Target, a pyridoxamine 5'-phosphate oxidase N-terminal domain-containing protein from Chloroflexota: MFDEQMRSVLSQAVIVRFTTIRPDGYPHTVPVWFMLDGEELALFSVRDNRKVKNALANPKGCIAIGGDPVGSPCYLIDGDLVVADDRDQEMATRITRHYEEPDKAEEYLQSWQNEDFVVLRLKPRRVVKIS

Starting binder, a nanobody: QVQLVESGGGLVQPGGSLRLSCAASGFTFSDYNMGWFRQDPGKEREFVAALLIEDESTAYADSVKGRFTISRDNAKNTLYLQMNNPKPEDTAVYYCARWFSPSNKVNPKLVNYWGQGTQVTVSS

In silico complex, binder last:
Amino acid sequence: MFDEQMRSVLSQAVIVRFTTIRPDGYPHTVPVWFMLDGEELALFSVRDNRKVKNALANPKGCIAIGGDPVGSPCYLIDGDLVVADDRDQEMATRITRHYEEPDKAEEYLQSWQNEDFVVLRLKPRRVVKIS
Amino acid sequence: QVQLVESGGGLVQPGGSLRLSCAASGFTFSDYNMGWFRQDPGKEREFVAALLIEDESTAYADSVKGRFTISRDNAKNTLYLQMNNPKPEDTAVYYCARWFSPSNKVNPKLVNYWGQGTQVTVSS
């Protein structure tokens, strides 16, 4: 699904926009950390959170990344969401270390030791490139 | 570069009101959790109030619920703390804070940027 240029953009530790569908049908769009993991985009969250509830009720989702500065490629990636336990906080650890310097990442992870995290995985169905 | 500049501190009488401001620059204001912490000399910083971006929720320490209100103006990149009916135990240095977290848990260790602080003194 992702070519080399796209994988280069998706490997950046940037804050992206993640959209899920609310029970009333309106979009719920929030900034998130994410990571490209094979052919999927992964993010983590506490279980008791609106984006998780939305994803469990309706698995359609979208990630928007890029488009800044003007002329840079922007990708809109929609697909199906799967929610699973973040066993041993493995995905939380990988993503946090991707976004933060080692000492700060360890502070976050220690602070989160007892959090009930889930992983949301976006399985891509469609990619739209806007440039 | 990230800057957080508090203002609006000072002396207030019990039962009065005071509004703290935190002017933010150097980042996209709406992408981050923001909040207020306070500190007495020789003690650890304690949580006061937060705005959490993922669900637009607010959180308050029990000691300030119903008296303090956190808000923000994204157009002005400014965070506010409205302090109504302050008590002598609210006397402290108040700090503006910014952090990013996938958790609703609020903890000083999660803060990546602090302001310089502004002193609030509630007369006894």

The target site includes strand residues R17, H28, V30, P31, V32, F44, S45 and V46, helix residues K51, K104, Y108, S111 and W112, and loop residues I15, W33, N49, E100 and E115. Numbering is sequential along each chain, not an antibody scheme. All structures and effects on binding are computed, not measured. Each round changes the reference, the best binder so far, and residues belong to the binder unless marked as the target's.

Problem: D31 in CDR1 forms a salt bridge with target R17, and F100 in CDR3 rests on target I15, P31, V32 and W33. What do D31W and F100L do?

Solution: The pair is predicted to be damaging. W31 lies against target R17 without pairing with its charge, and L100 reaches only target I15 and P31. The missing salt bridge is a plausible cost, though neither change is isolated.

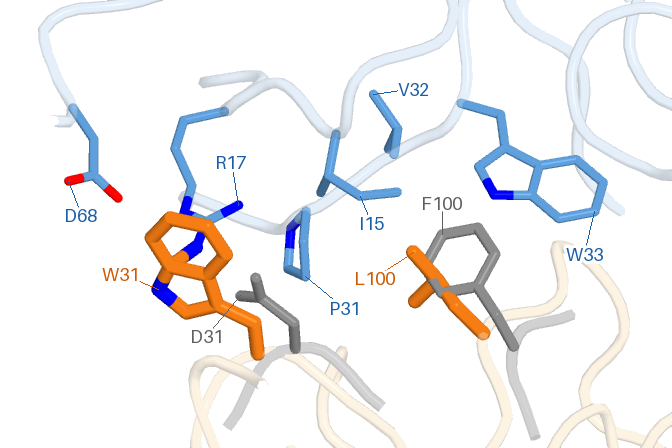
D31W and F100L near target I15, R17 and P31, with old side chains gray, new ones orange and the target blue. Each close-up shows one of several predicted models, with close polar atoms joined by dashes; only those that persist from model to model count as bonds in the text.

Problem: In CDR3, P102 touches target F44 and W112 and bonds backbone to backbone with target V46, while N112 hydrogen-bonds to target Y108. How do P102F and N112Q fare?

Solution: Predicted to be advantageous, they become the reference. The pose shifts. F102 keeps proline's contacts and adds a backbone hydrogen bond to target S45, Q112 lies against target Y108 and W112, and E54 in CDR2 gains bonds to the backbone of target R50 and K51. Both larger side chains may fill this aromatic surface better.

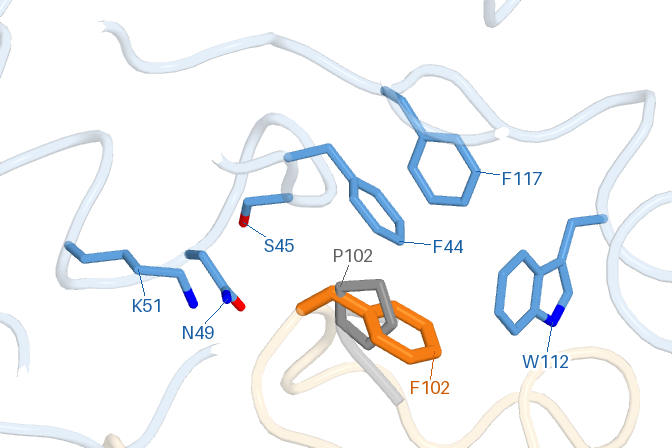
P102F beside target F44, S45 and W112.

Problem: D31 touches target R17 and P31, F102 meets target F44 and W112, and neighboring S103 rests on target V46. What follows from D31F, F102P and S103F?

Solution: The set is predicted to be severely damaging. No reliable pose emerges, so contacts cannot explain it, although losing D31's charge and F102's ring could contribute.

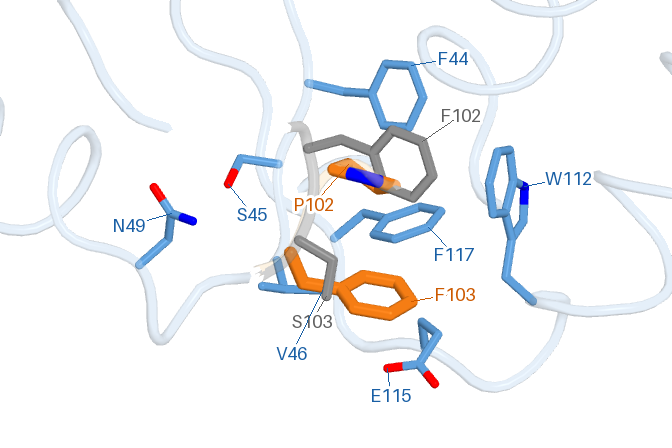
F102P and S103F near target F44, V46 and W112.

Problem: F102 sits against target F44 and W112, and Y113 in CDR3 against target K104. What about F102L with Y113G?

Solution: The prediction is that they are damaging. L102 keeps the same partners, but G113 only grazes target Y108, and K105 loses its salt bridge to target E115. Smaller side chains probably bury less surface, and glycine may loosen the loop.

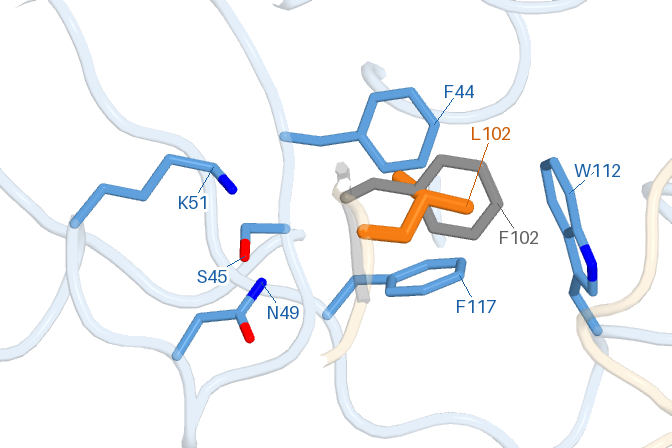
F102L beside target F44 and W112.

Problem: Q112 contacts target Y108 and W112, and Y113 leans on target K104. How does the binder respond to Q112W and Y113W?

Solution: These changes are predicted to be highly damaging. The tryptophan at 112 touches only target Y108, the one at 113 finds no lasting partner, and E54 and S101 lose hydrogen bonds to target N49. Such large adjacent rings may be hard to seat.

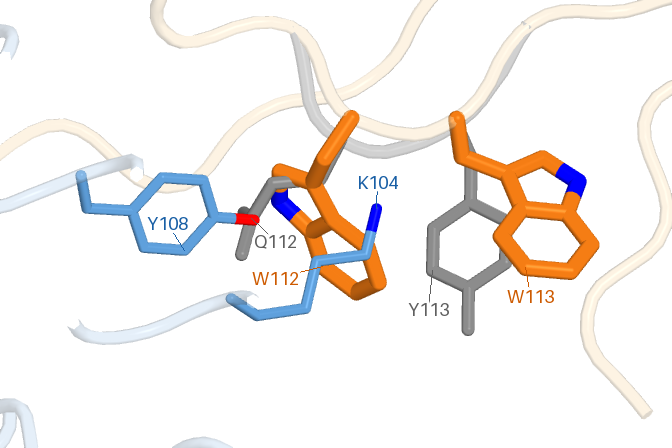
Q112W and Y113W near target K104 and Y108, with the old binder overlaid on the new pose.

Problem: E56 in CDR2 has no stable contact, L110 in CDR3 covers target W112 and E115, and Q112 meets target Y108 and W112. What do E56G, L110D and Q112D bring?

Solution: Together they are predicted to be damaging. In a shifted pose, G56 remains free and D110 hydrogen-bonds to target Y108 and S111, but D112 sits near the like charge of target E100. Repulsion and lost packing on target W112 likely outweigh the new bonds.

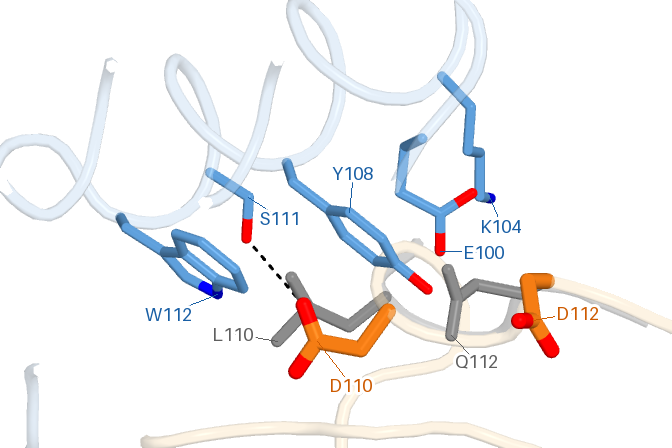
L110D and Q112D near target E100, Y108, S111 and W112, with the old binder overlaid on the new pose.

Problem: F100 spreads over target I15, P31, V32 and W33. What does F100P do alone?

Solution: It is predicted to be advantageous and joins the reference. P100 touches only target W33, but D31 now reaches target I15, and Y32 packs against and hydrogen-bonds to target W33. Proline may stiffen CDR3 while making room for CDR1, so a residue with fewer contacts can still help.

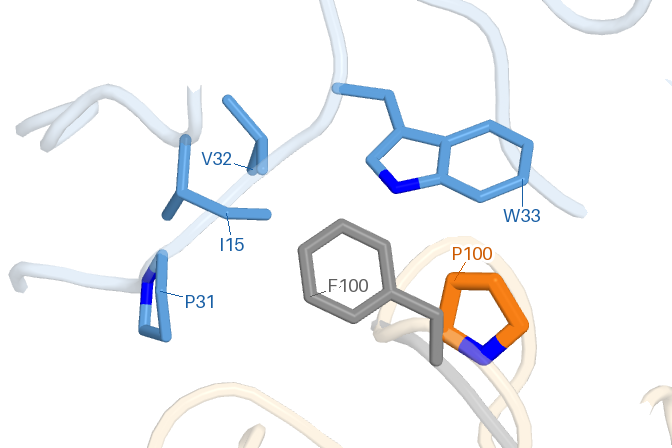
F100P near target I15, P31, V32 and W33.

Problem: I53 in CDR2 touches target P31, F102 lies among target F44, W112 and F117, and Y113 hydrogen-bonds to target E100. What comes of I53S, F102L and Y113K?

Solution: The combination is predicted to be very damaging. With no trustworthy pose, the cause stays open, though each change removes nonpolar bulk.

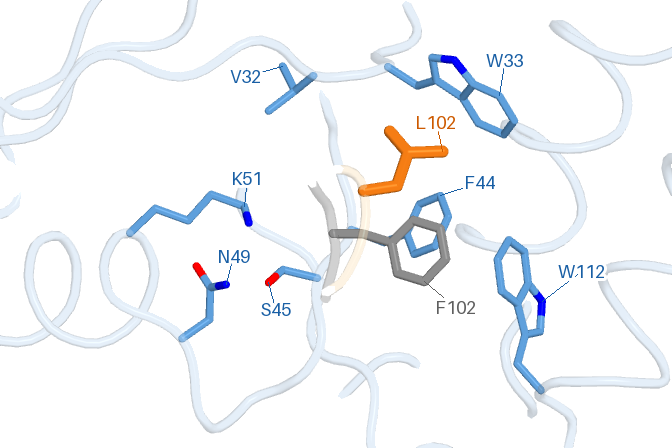
F102L near target W33, F44 and W112.

Problem: I53 rests on target P31, N104 in CDR3 on target N49, and L110 on target W112 and E115. How do I53R, N104L and L110I compare with the reference?

Solution: They are predicted to be severely damaging. The binder has no dependable placement, leaving no contacts to single out a culprit.

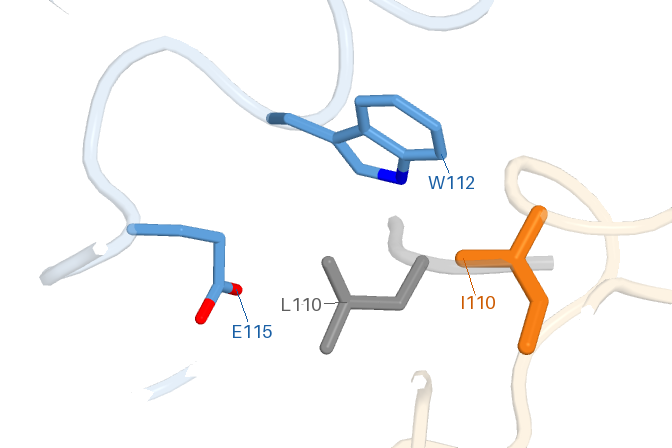
L110I beside target W112 and E115.

Problem: S101 in CDR3 hydrogen-bonds to the backbone of target P31, and through its own backbone to target N49 and K51. What is the effect of S101A?

Solution: On its own, it is predicted to be highly damaging. A101 keeps only the bond to target K51, while N104, K105 and K109 also lose contacts. The hydroxyl probably helps position the loop in this reference.

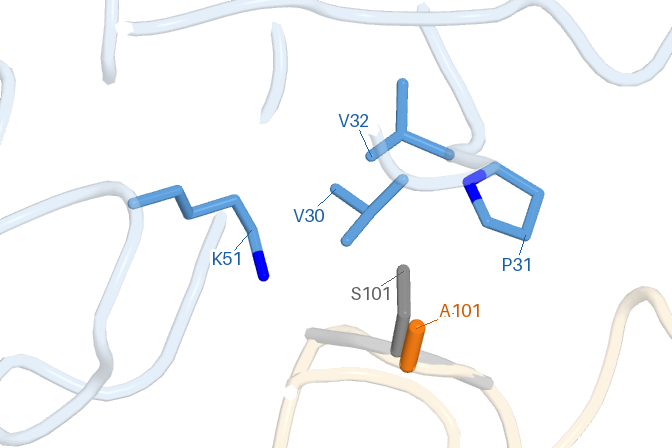
S101A near target P31 and K51.

Problem: Y32 contacts target I15 and W33, and S103 contacts target V46. What happens with Y32N and S103D?

Solution: This pair is predicted to be very damaging. No pose is convincing, so the explanation is tentative: an aromatic ring disappears, and a negative charge lands beside a nonpolar patch.

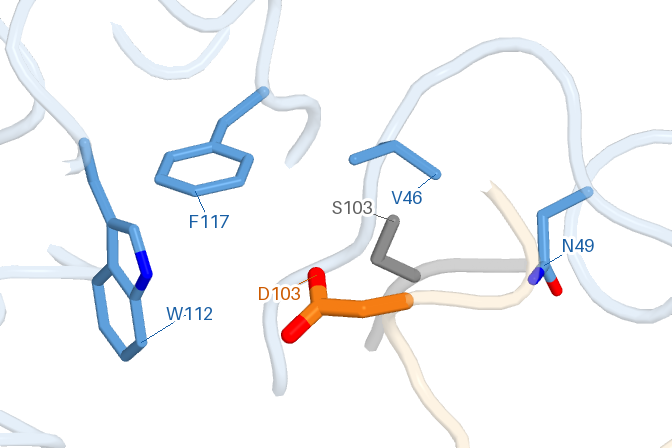
S103D near target V46, W112 and F117.

Problem: E56 still has no stable partner. What does E56G do by itself?

Solution: The change is predicted to be tolerated, with essentially no effect, and is not kept. G56 is equally unengaged, which suggests that the aspartates caused the earlier setback involving E56G.

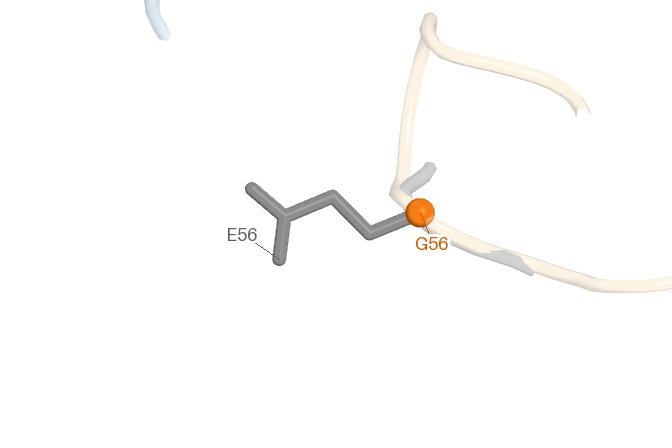
E56G, with no target residue close enough to draw.

Problem: D31 touches target I15 and P31 and pairs with target R17, while S103 lies on target V46. What do D31E and S103K offer?

Solution: They are predicted to be severely damaging. E31 keeps the salt bridge and K103 adds one with target E115, but S101 and N104 lose contact with target N49, and K105 with target V46. The longer side chains may displace the loop, costing more than the new charge pair returns.

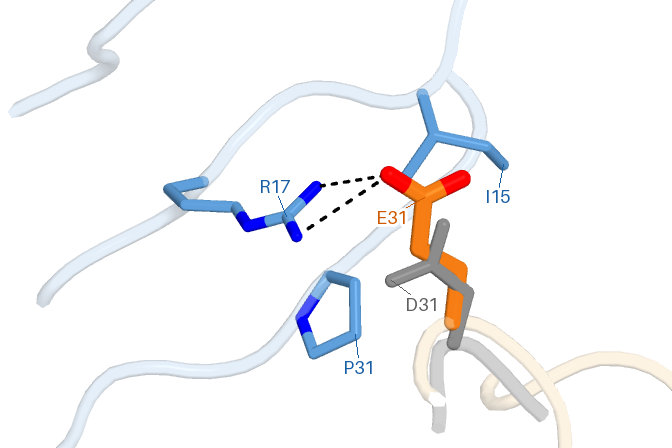
D31E beside target I15, R17 and P31.

Problem: S101 bonds to target P31, N49 and K51, S103 touches target V46, and P108 in CDR3 has no lasting contact. What is the result of S101A, S103L and P108E?

Solution: The trio is predicted to be advantageous and is carried forward. A101 rests on target P31, L103 nestles among target F44, S45, V46 and W112, and E108 stays free. F102 gains target V32, while Y32 leaves target W33. Since S101A alone fared badly, its companions apparently compensate, perhaps through leucine anchoring the loop in a new way.

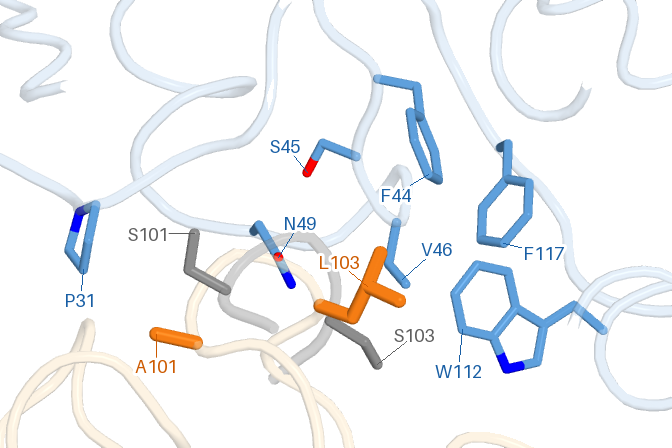
S101A and S103L near target P31, F44, V46 and W112.

Problem: F102 now lies against target V32, W33 and F44, and L110 against target W112 and E115. What do F102Y and L110H do?

Solution: The two are predicted to be highly damaging. No credible pose is available to show why, but both add polar groups where nonpolar side chains had packed.

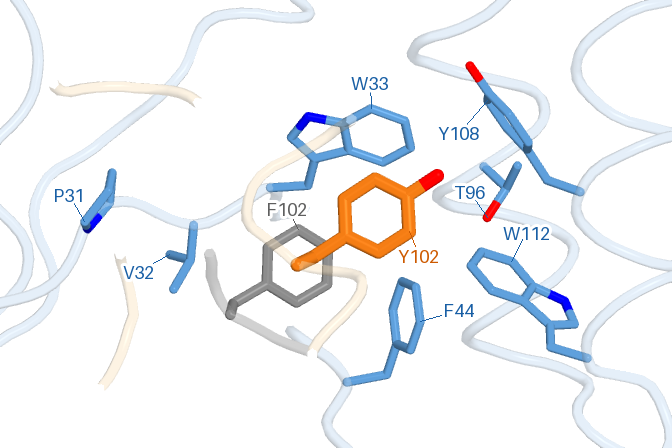
F102Y near target V32, W33 and F44.

Problem: S30 in CDR1 and I53 only brush target P31, while L103 meets target F44, S45, V46 and W112. How do S30T, I53F and L103F fare?

Solution: These are predicted to be damaging. T30 has no steady partner, F53 packs against target P31, F103 trades target S45 for target F117, and Y32 leaves target I15. The rings may crowd the interface, but the contacts give no clear cause.

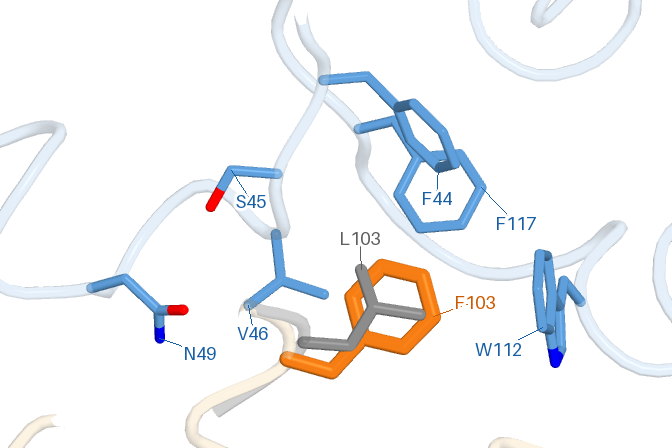
L103F among target F44, V46, W112 and F117.

The best design carries F100P, S101A, P102F, S103L, P108E and N112Q. It has a confidently modelled interface and is predicted to bind far better than the start.

Final binder: QVQLVESGGGLVQPGGSLRLSCAASGFTFSDYNMGWFRQDPGKEREFVAALLIEDESTAYADSVKGRFTISRDNAKNTLYLQMNNPKPEDTAVYYCARWPAFLNKVNEKLVQYWGQGTQVTVSS

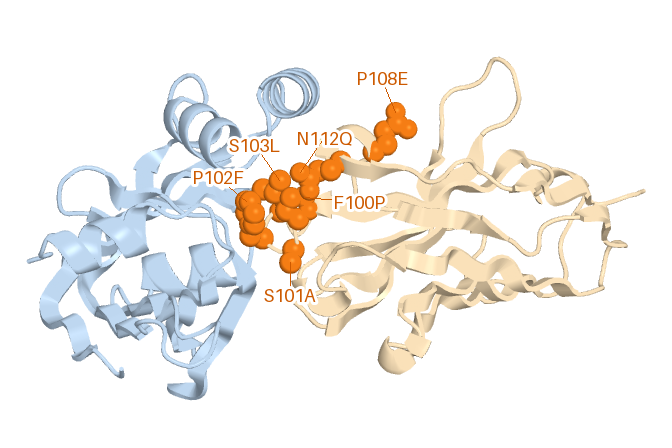
The final complex, with the target pale blue, the binder pale orange and changed side chains as orange spheres.

The predictions favor a nonpolar CDR3 core: phenylalanine at 102 against target V32, W33 and F44, leucine at 103 among target F44, V46 and W112, and leucine at 110 over target W112. Proline suits position 100, while alanine at 101 is favored only alongside L103 and E108.

Around this core, the favored design pairs D31 with target R17, E54 with target K51 and K105 with target E115, and neutral Q112 hydrogen-bonds to target E100. Position 56 appears to matter little.

The predictions discourage acids at 110 and 112, tryptophans at 112 and 113, charge at 103, and replacing F102, L110 or D31. Those changes were all tested in combinations, so the blame on any one remains an inference.